# Editing a minibinder against a DUF2384 domain-containing protein

The starting design was an 84-residue minibinder that laid four strands against a largely helical site on a DUF2384 domain-containing protein from Sphingomonadaceae. All structures and binding effects described here were computed rather than measured, and they may be mistaken.

Target sequence: MNRPFAKRFNAPRLSPPEAARQGSATNAALKALGATEAVRFLNAHHDGLGGRPIDLAVASAEGLLAVETHLSSLPRE

Starting design: MSKKKIVADPDGPKGGDGIALIEMDKGAIFIRMPADKKIIKEFIKDLEKLLNLSDKELIKEVKKLIKKYEKKYPDANITMNVNQ

The two are predicted to dock like this:
């Protein structure tokens, strides 16, 4: 049985802009959802966004914007 | 005394990477660890030992722990953000 994941390779560290987007997405999710739901949201495939929100945010400014916009549409409390 | 809280998802419901979030007095630490589930669980147990530290010392000790795991597991690509 094999289940190859990209994470088995020693991938490079995030660039400064990628790290900043990871931090922004995390903060937005934490504020919108609280810690437990933020972790679940960031790490799970989201059909509406088209991927894992944490990956989308790291990949591009457009991905971060999509994640933040989605979170802004949710109830805060 | 209020112990800091860690929330972790070692694999996620749909095949995500390991993620841990630690809420601090002011802000949070976010850690992403695309590694085997066993390694992520070991890392989370080590994080839990740090939860009585002040925010400043916690950040310092988490960075040291990450460097330890990067040496022990060269294939891990651990990333950290401190959100304040």
């Amino acid at each position: 049985m094999n289940r190859p994941f990209a994470k088995r390779f020693n991938a490079p560290r995030l660039s400064p802009p990628e790290a900043a987007r990871q931090g922004s997405a995390t903060n937005a999710a934490l504020k919108a959802l609280g810690a437990t739901e933020a972790v679940r949201f960031l790490n799970a495939h989201h059909d509406g966004l088209g991927g894992r929100p944490i990956d989308l945010a790291v990949a591009s400014a457009e991905g971060l914007l999509a994640v933040e916009t989605h979170l802004s549409s949710l109830p805060r409390e | 005394m209020s112990k800091k809280k860690i929330v972790a998802d070692p694999d996620g419901p749909k095949g995500g990477d390991g993620i841990a979030l630690i809420e601090m007095d002011k802000g949070a630490i976010f850690i992403r660890m695309p590694a085997d589930k066993k390694i992520i669980k070991e890392f989370i147990k080590d994080l839990e030992k740090l939860l009585n530290l002040s925010d400043k010392e916690l950040i310092k000790e988490v960075k040291k722990l990450i460097k330890k795991y990067e040496k022990k597991y060269p294939d891990a690509n651990i990333t950290m953000n401190v959100n304040q």

Residues belong to the binder unless identified as the target's. In the middle of the interface, I19 and L21 packed against target V39, while F30 rested on target Q22, T26, L42 and I54. On one side, D9 and D17 hydrogen-bonded to target N43, and D17 and R32 formed salt bridges with target R52 and D55, respectively. On the other, T79, N81 and N83 ran along the target helix carrying Q22 and G23.

Each trial edited the best design so far, called the baseline.

## The first strand and an outlying loop

Trial 1 made the edit V7N, at a first-strand valine that packed against target A35, T36 and V39. With V7N included, the binder was predicted to track the baseline closely, and the edit was not kept. The asparagine gained a hydrogen bond to target T36 but left target V39, and D17 lost its salt bridge. These changes may have cancelled out.

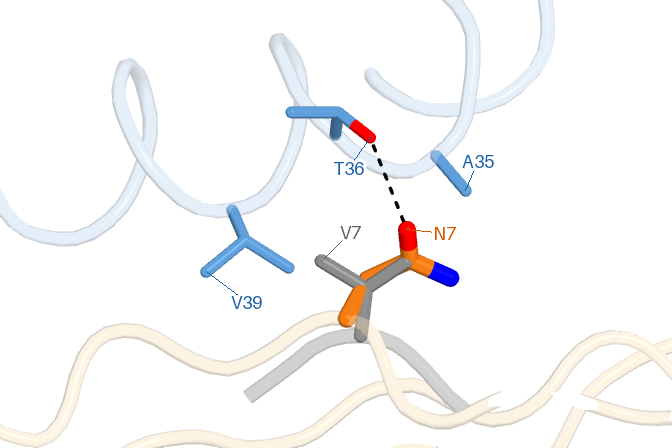
V7N beside target A35, T36 and V39, with the old side chain gray, the new one orange and target residues blue. Throughout, dashed lines are the polar contacts of just the one model drawn; the text counts only contacts that most of the models share.

Trial 2 introduced A35V in a binder loop with no steady target contact. Its computed effect on target engagement was negligible, so the baseline stood. The valine made no lasting contact either, which probably explains the indifference, although I19 slipped off target L42.

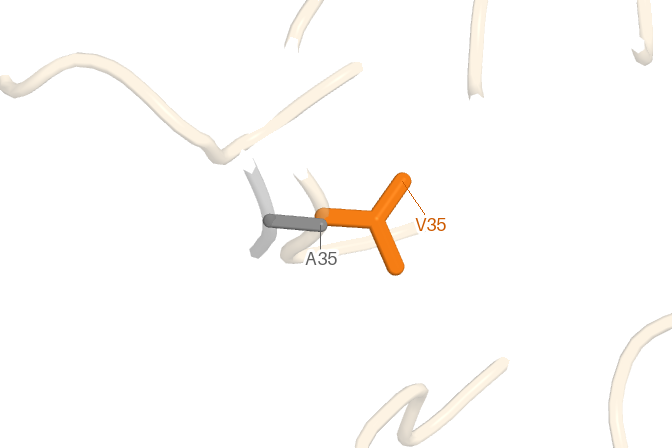
A35V in the binder, with no target residue close enough to draw.

## The central strands and their surroundings

Trial 3 combined K5E and R32Y. K5 had no steady contact, whereas R32 packed on target I54 and paired with target D55, despite lying near the like-charged target R52. Here the edits lowered predicted binding and were discarded. E5 stayed clear of the target and Y32 only grazed target Q22, while F30 and T79 lost contacts. Losing the salt bridge was a plausible cause, but neither edit was tested alone.

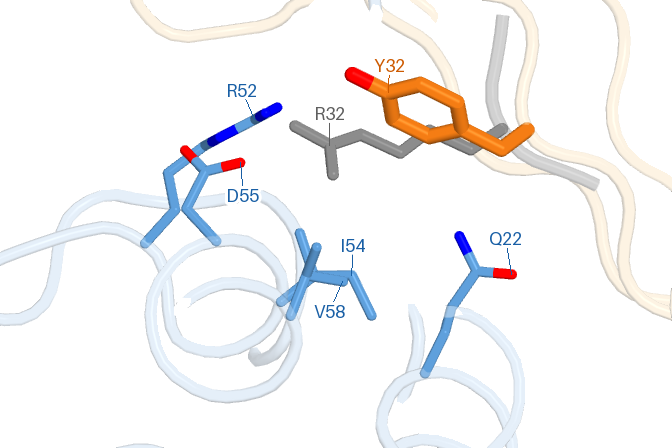
R32Y among target Q22, R52, I54, D55 and V58.

Trial 4 tested F30Y, adding a hydroxyl to the third-strand ring that lay on target Q22, T26, L42 and I54. The variant was expected to bind less avidly than the baseline and was dropped. Tyrosine touched the same four residues but formed no hydrogen bond to the target. Its hydroxyl may have been shielded from water in this partly hydrophobic patch without finding a partner.

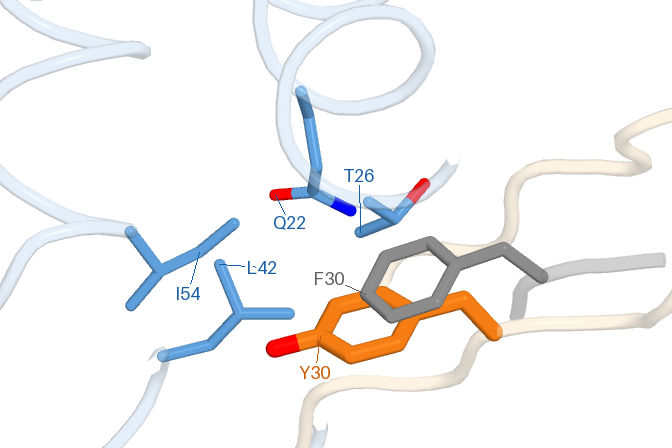
F30Y against target Q22, T26, L42 and I54.

Trial 5 applied D9S to the first-strand aspartate that hydrogen-bonded to target N43. Next to the baseline, the variant bound about equally well in the prediction, and it was not adopted. Serine kept a hydrogen bond to target N43 and added packing and a backbone bond there, while D17 lost its salt bridge. A small polar group seemed sufficient, with or without a charge.

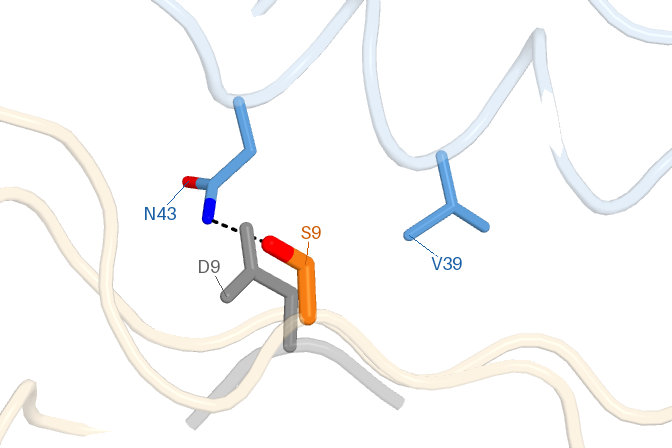
D9S near target V39 and N43.

Trial 6 paired I19W with N77T. I19, on the second strand, packed against target V39, L42 and N43, while N77 only brushed target A11 and P12. With both edits included, the binder was predicted to fall far short of the baseline, and they were rejected. No reliable bound arrangement emerged, so the new contacts were unknown. Tryptophan may have been too large for this central position, though N77T could have contributed.

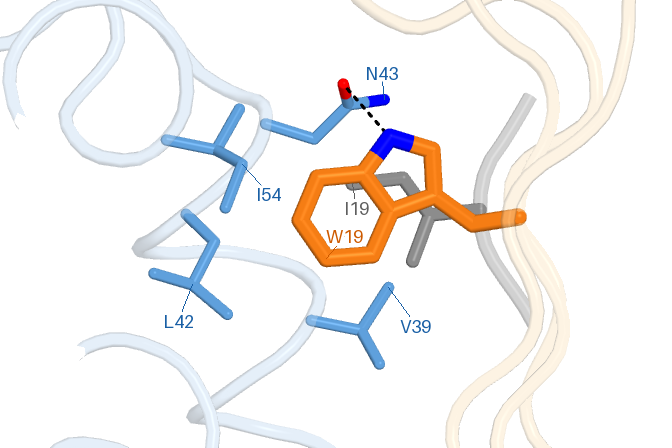
I19W with target V39, L42, N43 and I54.

## The side facing target R52 and D55

Trial 7 made D17R and P34G. D17 formed a salt bridge with target R52 and a backbone hydrogen bond with target N43, while P34 had no steady contact. The predicted effect on engagement was an improvement, and both edits entered the baseline. R17 kept the backbone bond, packed on target R52 despite their shared charge, and formed a salt bridge with target D55. G34 stayed out of contact. The new pairing may have helped, as may a more flexible backbone at 34, but the two were not separated.

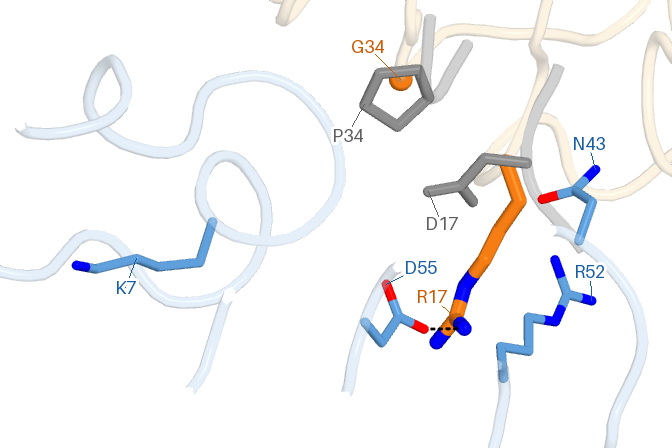
D17R and P34G, with target K7, N43, R52 and D55.

Trial 8 combined R17V, at the arginine reaching target R52 and D55, with N81S. On the fourth strand, N81 hydrogen-bonded to target Q22 and the backbone of target A19, and packed on target Q22 and G23. Here the edits lowered predicted binding sharply and were discarded. V17 kept only its backbone bond and S81 only the bond to target Q22, and E70 lost a salt bridge with target R13. Both shorter side chains apparently fell short of former partners, so the blame could not be divided.

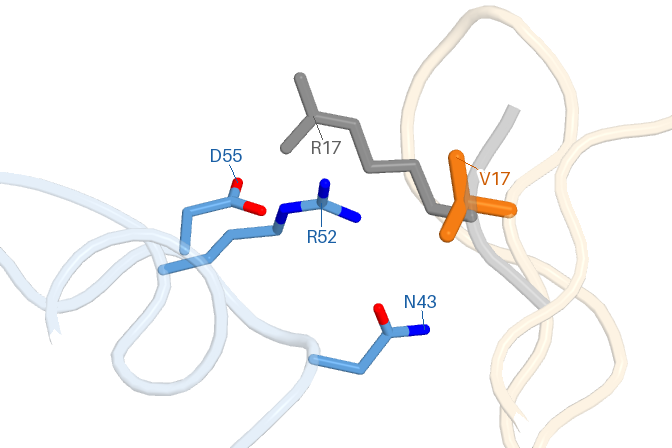
R17V near target N43, R52 and D55.

## Positions away from the contact surface

Trial 9 introduced G34Y at a third-strand glycine with no steady target contact. The variant was predicted to bind less avidly than the baseline, so glycine stayed. Tyrosine made no steady contact either, and P13, R17 and R32 actually gained interactions. The contacts therefore did not explain the loss; an effect on the binder's own backbone was one possibility.

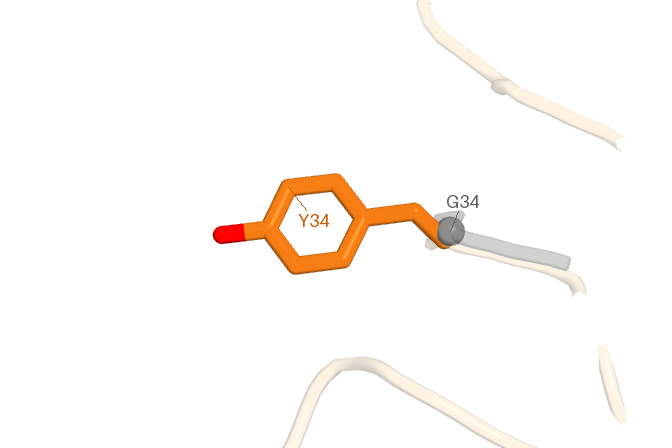
G34Y in the binder, with no target residue within drawing range.

Trial 10 tested D75N, removing a charge from a loop with no lasting target contact. Next to the baseline, the variant was modelled as binding equally well, and it was not retained. N75 also stayed off the target, and R32 lost its packing on target Q22. The charge at 75 appeared to matter little.

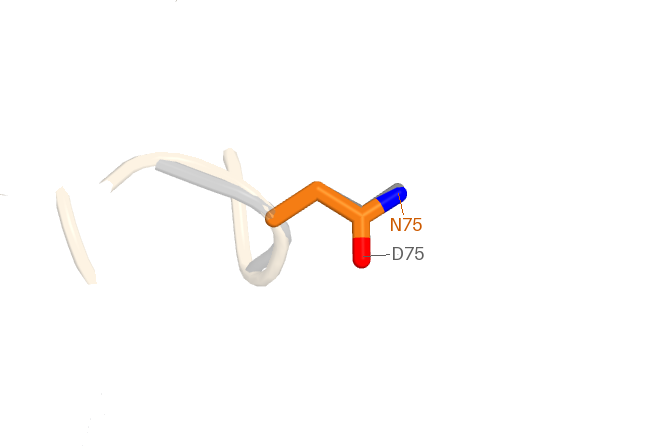
D75N with the old binder laid onto the new pose and no target residue near enough to draw.

## The two edges of the sheet and the loop at 13

Trial 11 returned to V7N, now alongside R17 and G34, with the valine still resting on target A35, T36 and V39. With this edit included, the binder was predicted to outbind the baseline, and N7 was carried forward. Asparagine again hydrogen-bonded to target T36, but this time kept all three packing contacts, which may explain the difference from trial 1. L21 and R32 gained contacts as well, while L21 left target L30 and F30 left target L42. An edit's value evidently could depend on the rest of the design.

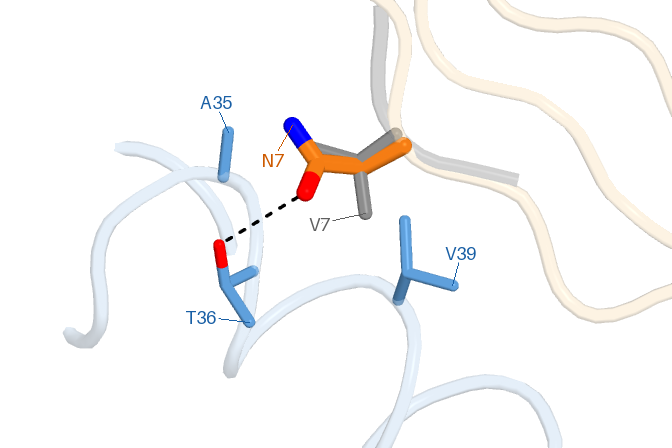
V7N alongside target A35, T36 and V39.

Trial 12 made N81Q, lengthening the amide that bonded to target Q22 and the backbone of target A19. The computed effect on engagement was a large reduction, and asparagine stayed. Glutamine lost both hydrogen bonds and only skimmed target A19, Q22 and G23. Since the functional group was unchanged, the site probably required asparagine's particular reach.

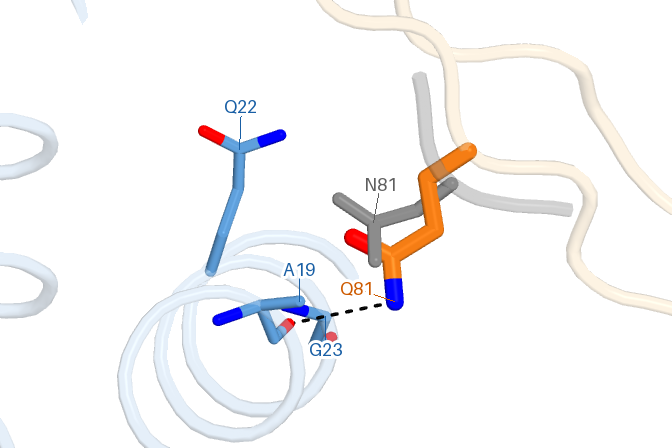
N81Q beside target A19, Q22 and G23.

Trial 13 paired P13K with G18L. The loop residue P13 by then packed on target A44, H45 and R52, while G18 lightly touched target N43. Here the edits cut predicted binding severely and were dropped. K13 only grazed target R52, L18 made no steady contact, and packing shifted across the sheet. Lysine may have loosened the loop or been repelled by target R52, but leucine could equally have distorted the second strand.

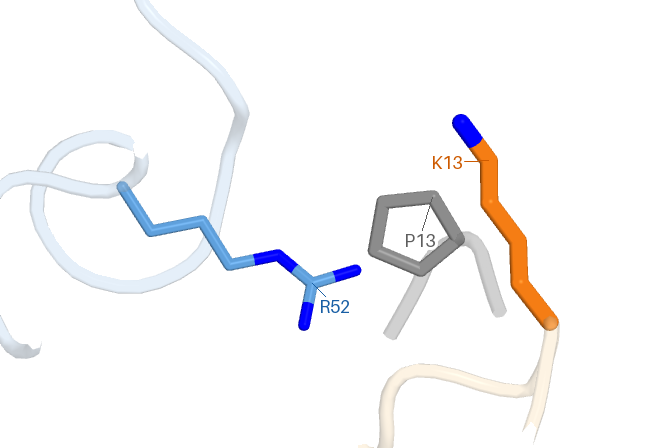
P13K near target R52, with the old binder laid onto the new pose.

Trial 14 introduced N83L near the binder's C-terminus. The asparagine had initially bonded to the backbone of target G23, but in this baseline it merely brushed target N27. The variant was expected to bind more avidly and became the new baseline. Leucine packed on target G23 and T26. Glycine leaves a helix surface exposed, and a nonpolar side chain probably covered it better than a loosely engaged amide.

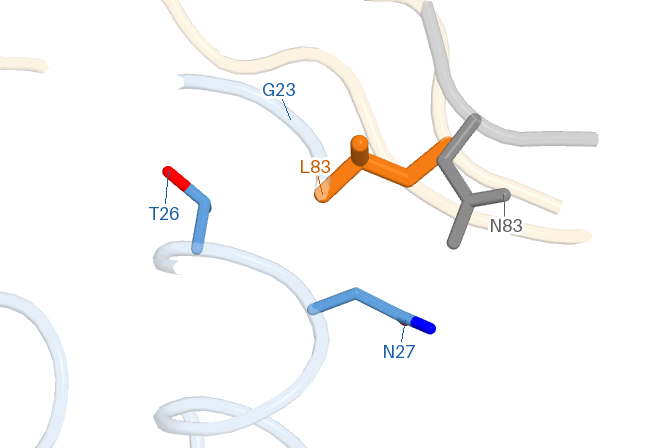
N83L beside target G23, T26 and N27.

Trial 15 combined N7W and D9L on the first strand. N7 packed on target A35, T36 and V39 and hydrogen-bonded to target T36, while D9 bonded to and packed on target N43. Next to the baseline, the variant bound far worse in the prediction and was rejected. W7 kept the hydrogen bond but left target V39, and L9 traded target N43 for V39. P13 and R17 also lost contacts, suggesting that this side of the interface had been displaced.

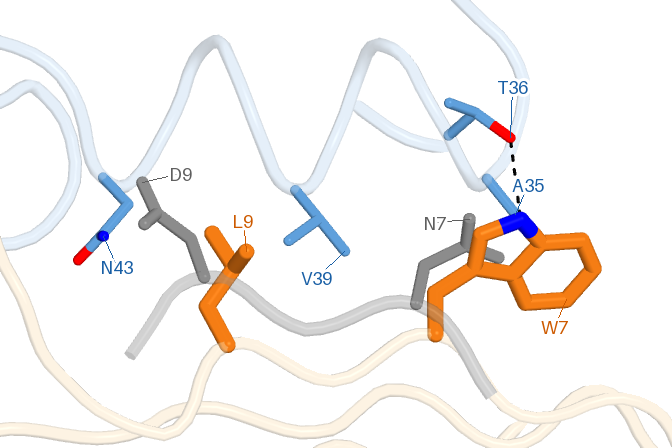
N7W and D9L with target A35, T36, V39 and N43.

Trial 16 applied L83K to the leucine covering target G23 and T26. With lysine included, the binder was predicted to underperform the baseline, so leucine remained. K83 found no steady contact. Its charged tip probably preferred water to this uncharged patch.

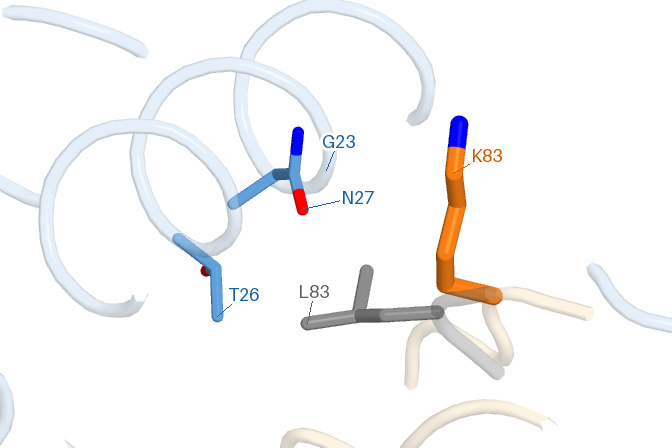
L83K near target G23, T26 and N27.

Trial 17 tested N7W alone, replacing the asparagine that sat on target A35, T36 and V39. The modelled effect on engagement was a steep drop, and the edit was discarded. Tryptophan kept all three contacts and a hydrogen bond to target T36, with only E23 leaving target A35. The contacts hardly explained so large a loss, though the ring's bulk may have fitted poorly. N7W thus did not need D9L to do harm.

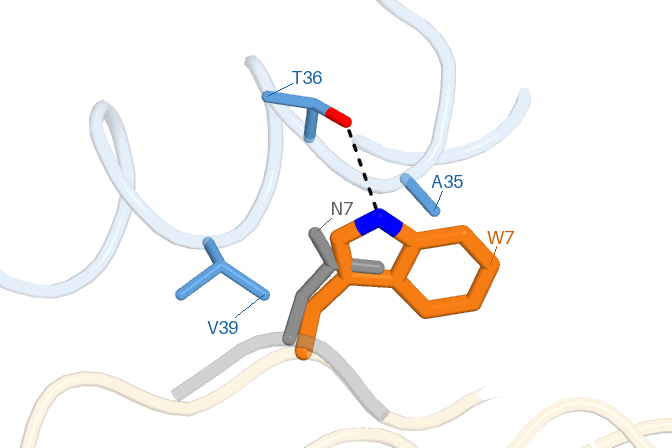
N7W against target A35, T36 and V39.

## Along the helix carrying target Q22 and T26

Trial 18 made F30Q and N77Y. F30 packed on target Q22, T26 and I54, and N77 had no steady contact. Here the edits lowered predicted binding greatly, and the baseline stood. Q30 hydrogen-bonded to target Q22 and T26 but left target I54, while Y77 reached target A6 and F9. N7, L21 and E23 lost packing, although D9 and I19 gained contacts. The new bonds may have been poor compensation for the ring, but the tyrosine's share was unknown.

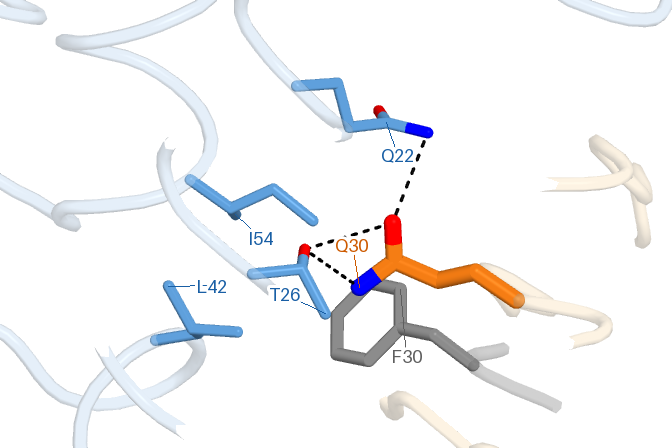
F30Q among target Q22, T26, L42 and I54.

Trial 19 paired P13R with L83M, changing the proline on target A44, H45 and R52 and the leucine on target G23 and T26. The variant was expected to bind far less avidly than the baseline and was not kept. The binder's R13 barely reached target R52, R17 drew away from that residue, and M83 shifted to target T26 and N27. The echo of trial 13 pointed toward the lost proline, though neither trial isolated it.

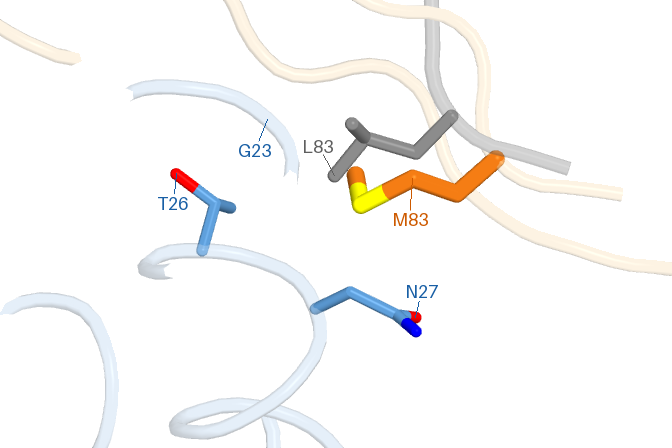
L83M beside target G23, T26 and N27.

## What this target wants from a binder

The best design overall came from trial 14 and carried V7N, D17R, P34G and N83L. It was predicted to bind far better than the starting design, with a confidently modelled interface.

Final design: MSKKKINADPDGPKGGRGIALIEMDKGAIFIRMGADKKIIKEFIKDLEKLLNLSDKELIKEVKKLIKKYEKKYPDANITMNVLQ

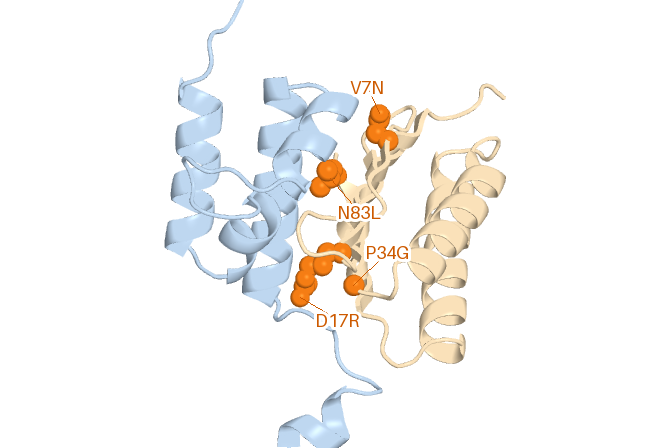
The whole final complex, with the target pale blue, the binder pale orange and side chains that differ from the start as orange spheres.

The predictions favored a nonpolar center, with I19 and L21 on target V39 and an unmodified phenylalanine at 30 on target Q22, T26 and I54. Along the fourth strand, they favored asparagine at 81, bonding to target A19 and Q22 with support from T79, and leucine at 83 over target G23 and T26.

On the first strand, they favored compact polar residues: asparagine at 7 for target T36, once R17 and G34 were present, and aspartate or serine at 9 for target N43. Proline at 13 and arginines at 17 and 32 lined the side facing target R52, although their individual contributions were never isolated. In the final model, only R32 retained a salt bridge with target D55.

The predictions argued against tryptophan at 7, tyrosine at 30 or 34, glutamine at 81 and lysine at 83. Paired edits also cast doubt on bulk at 19, long basic residues at 13 and removal of either arginine. Overall, the models favored side chains of the appropriate size and reach, and extra contacts alone did not ensure stronger predicted binding.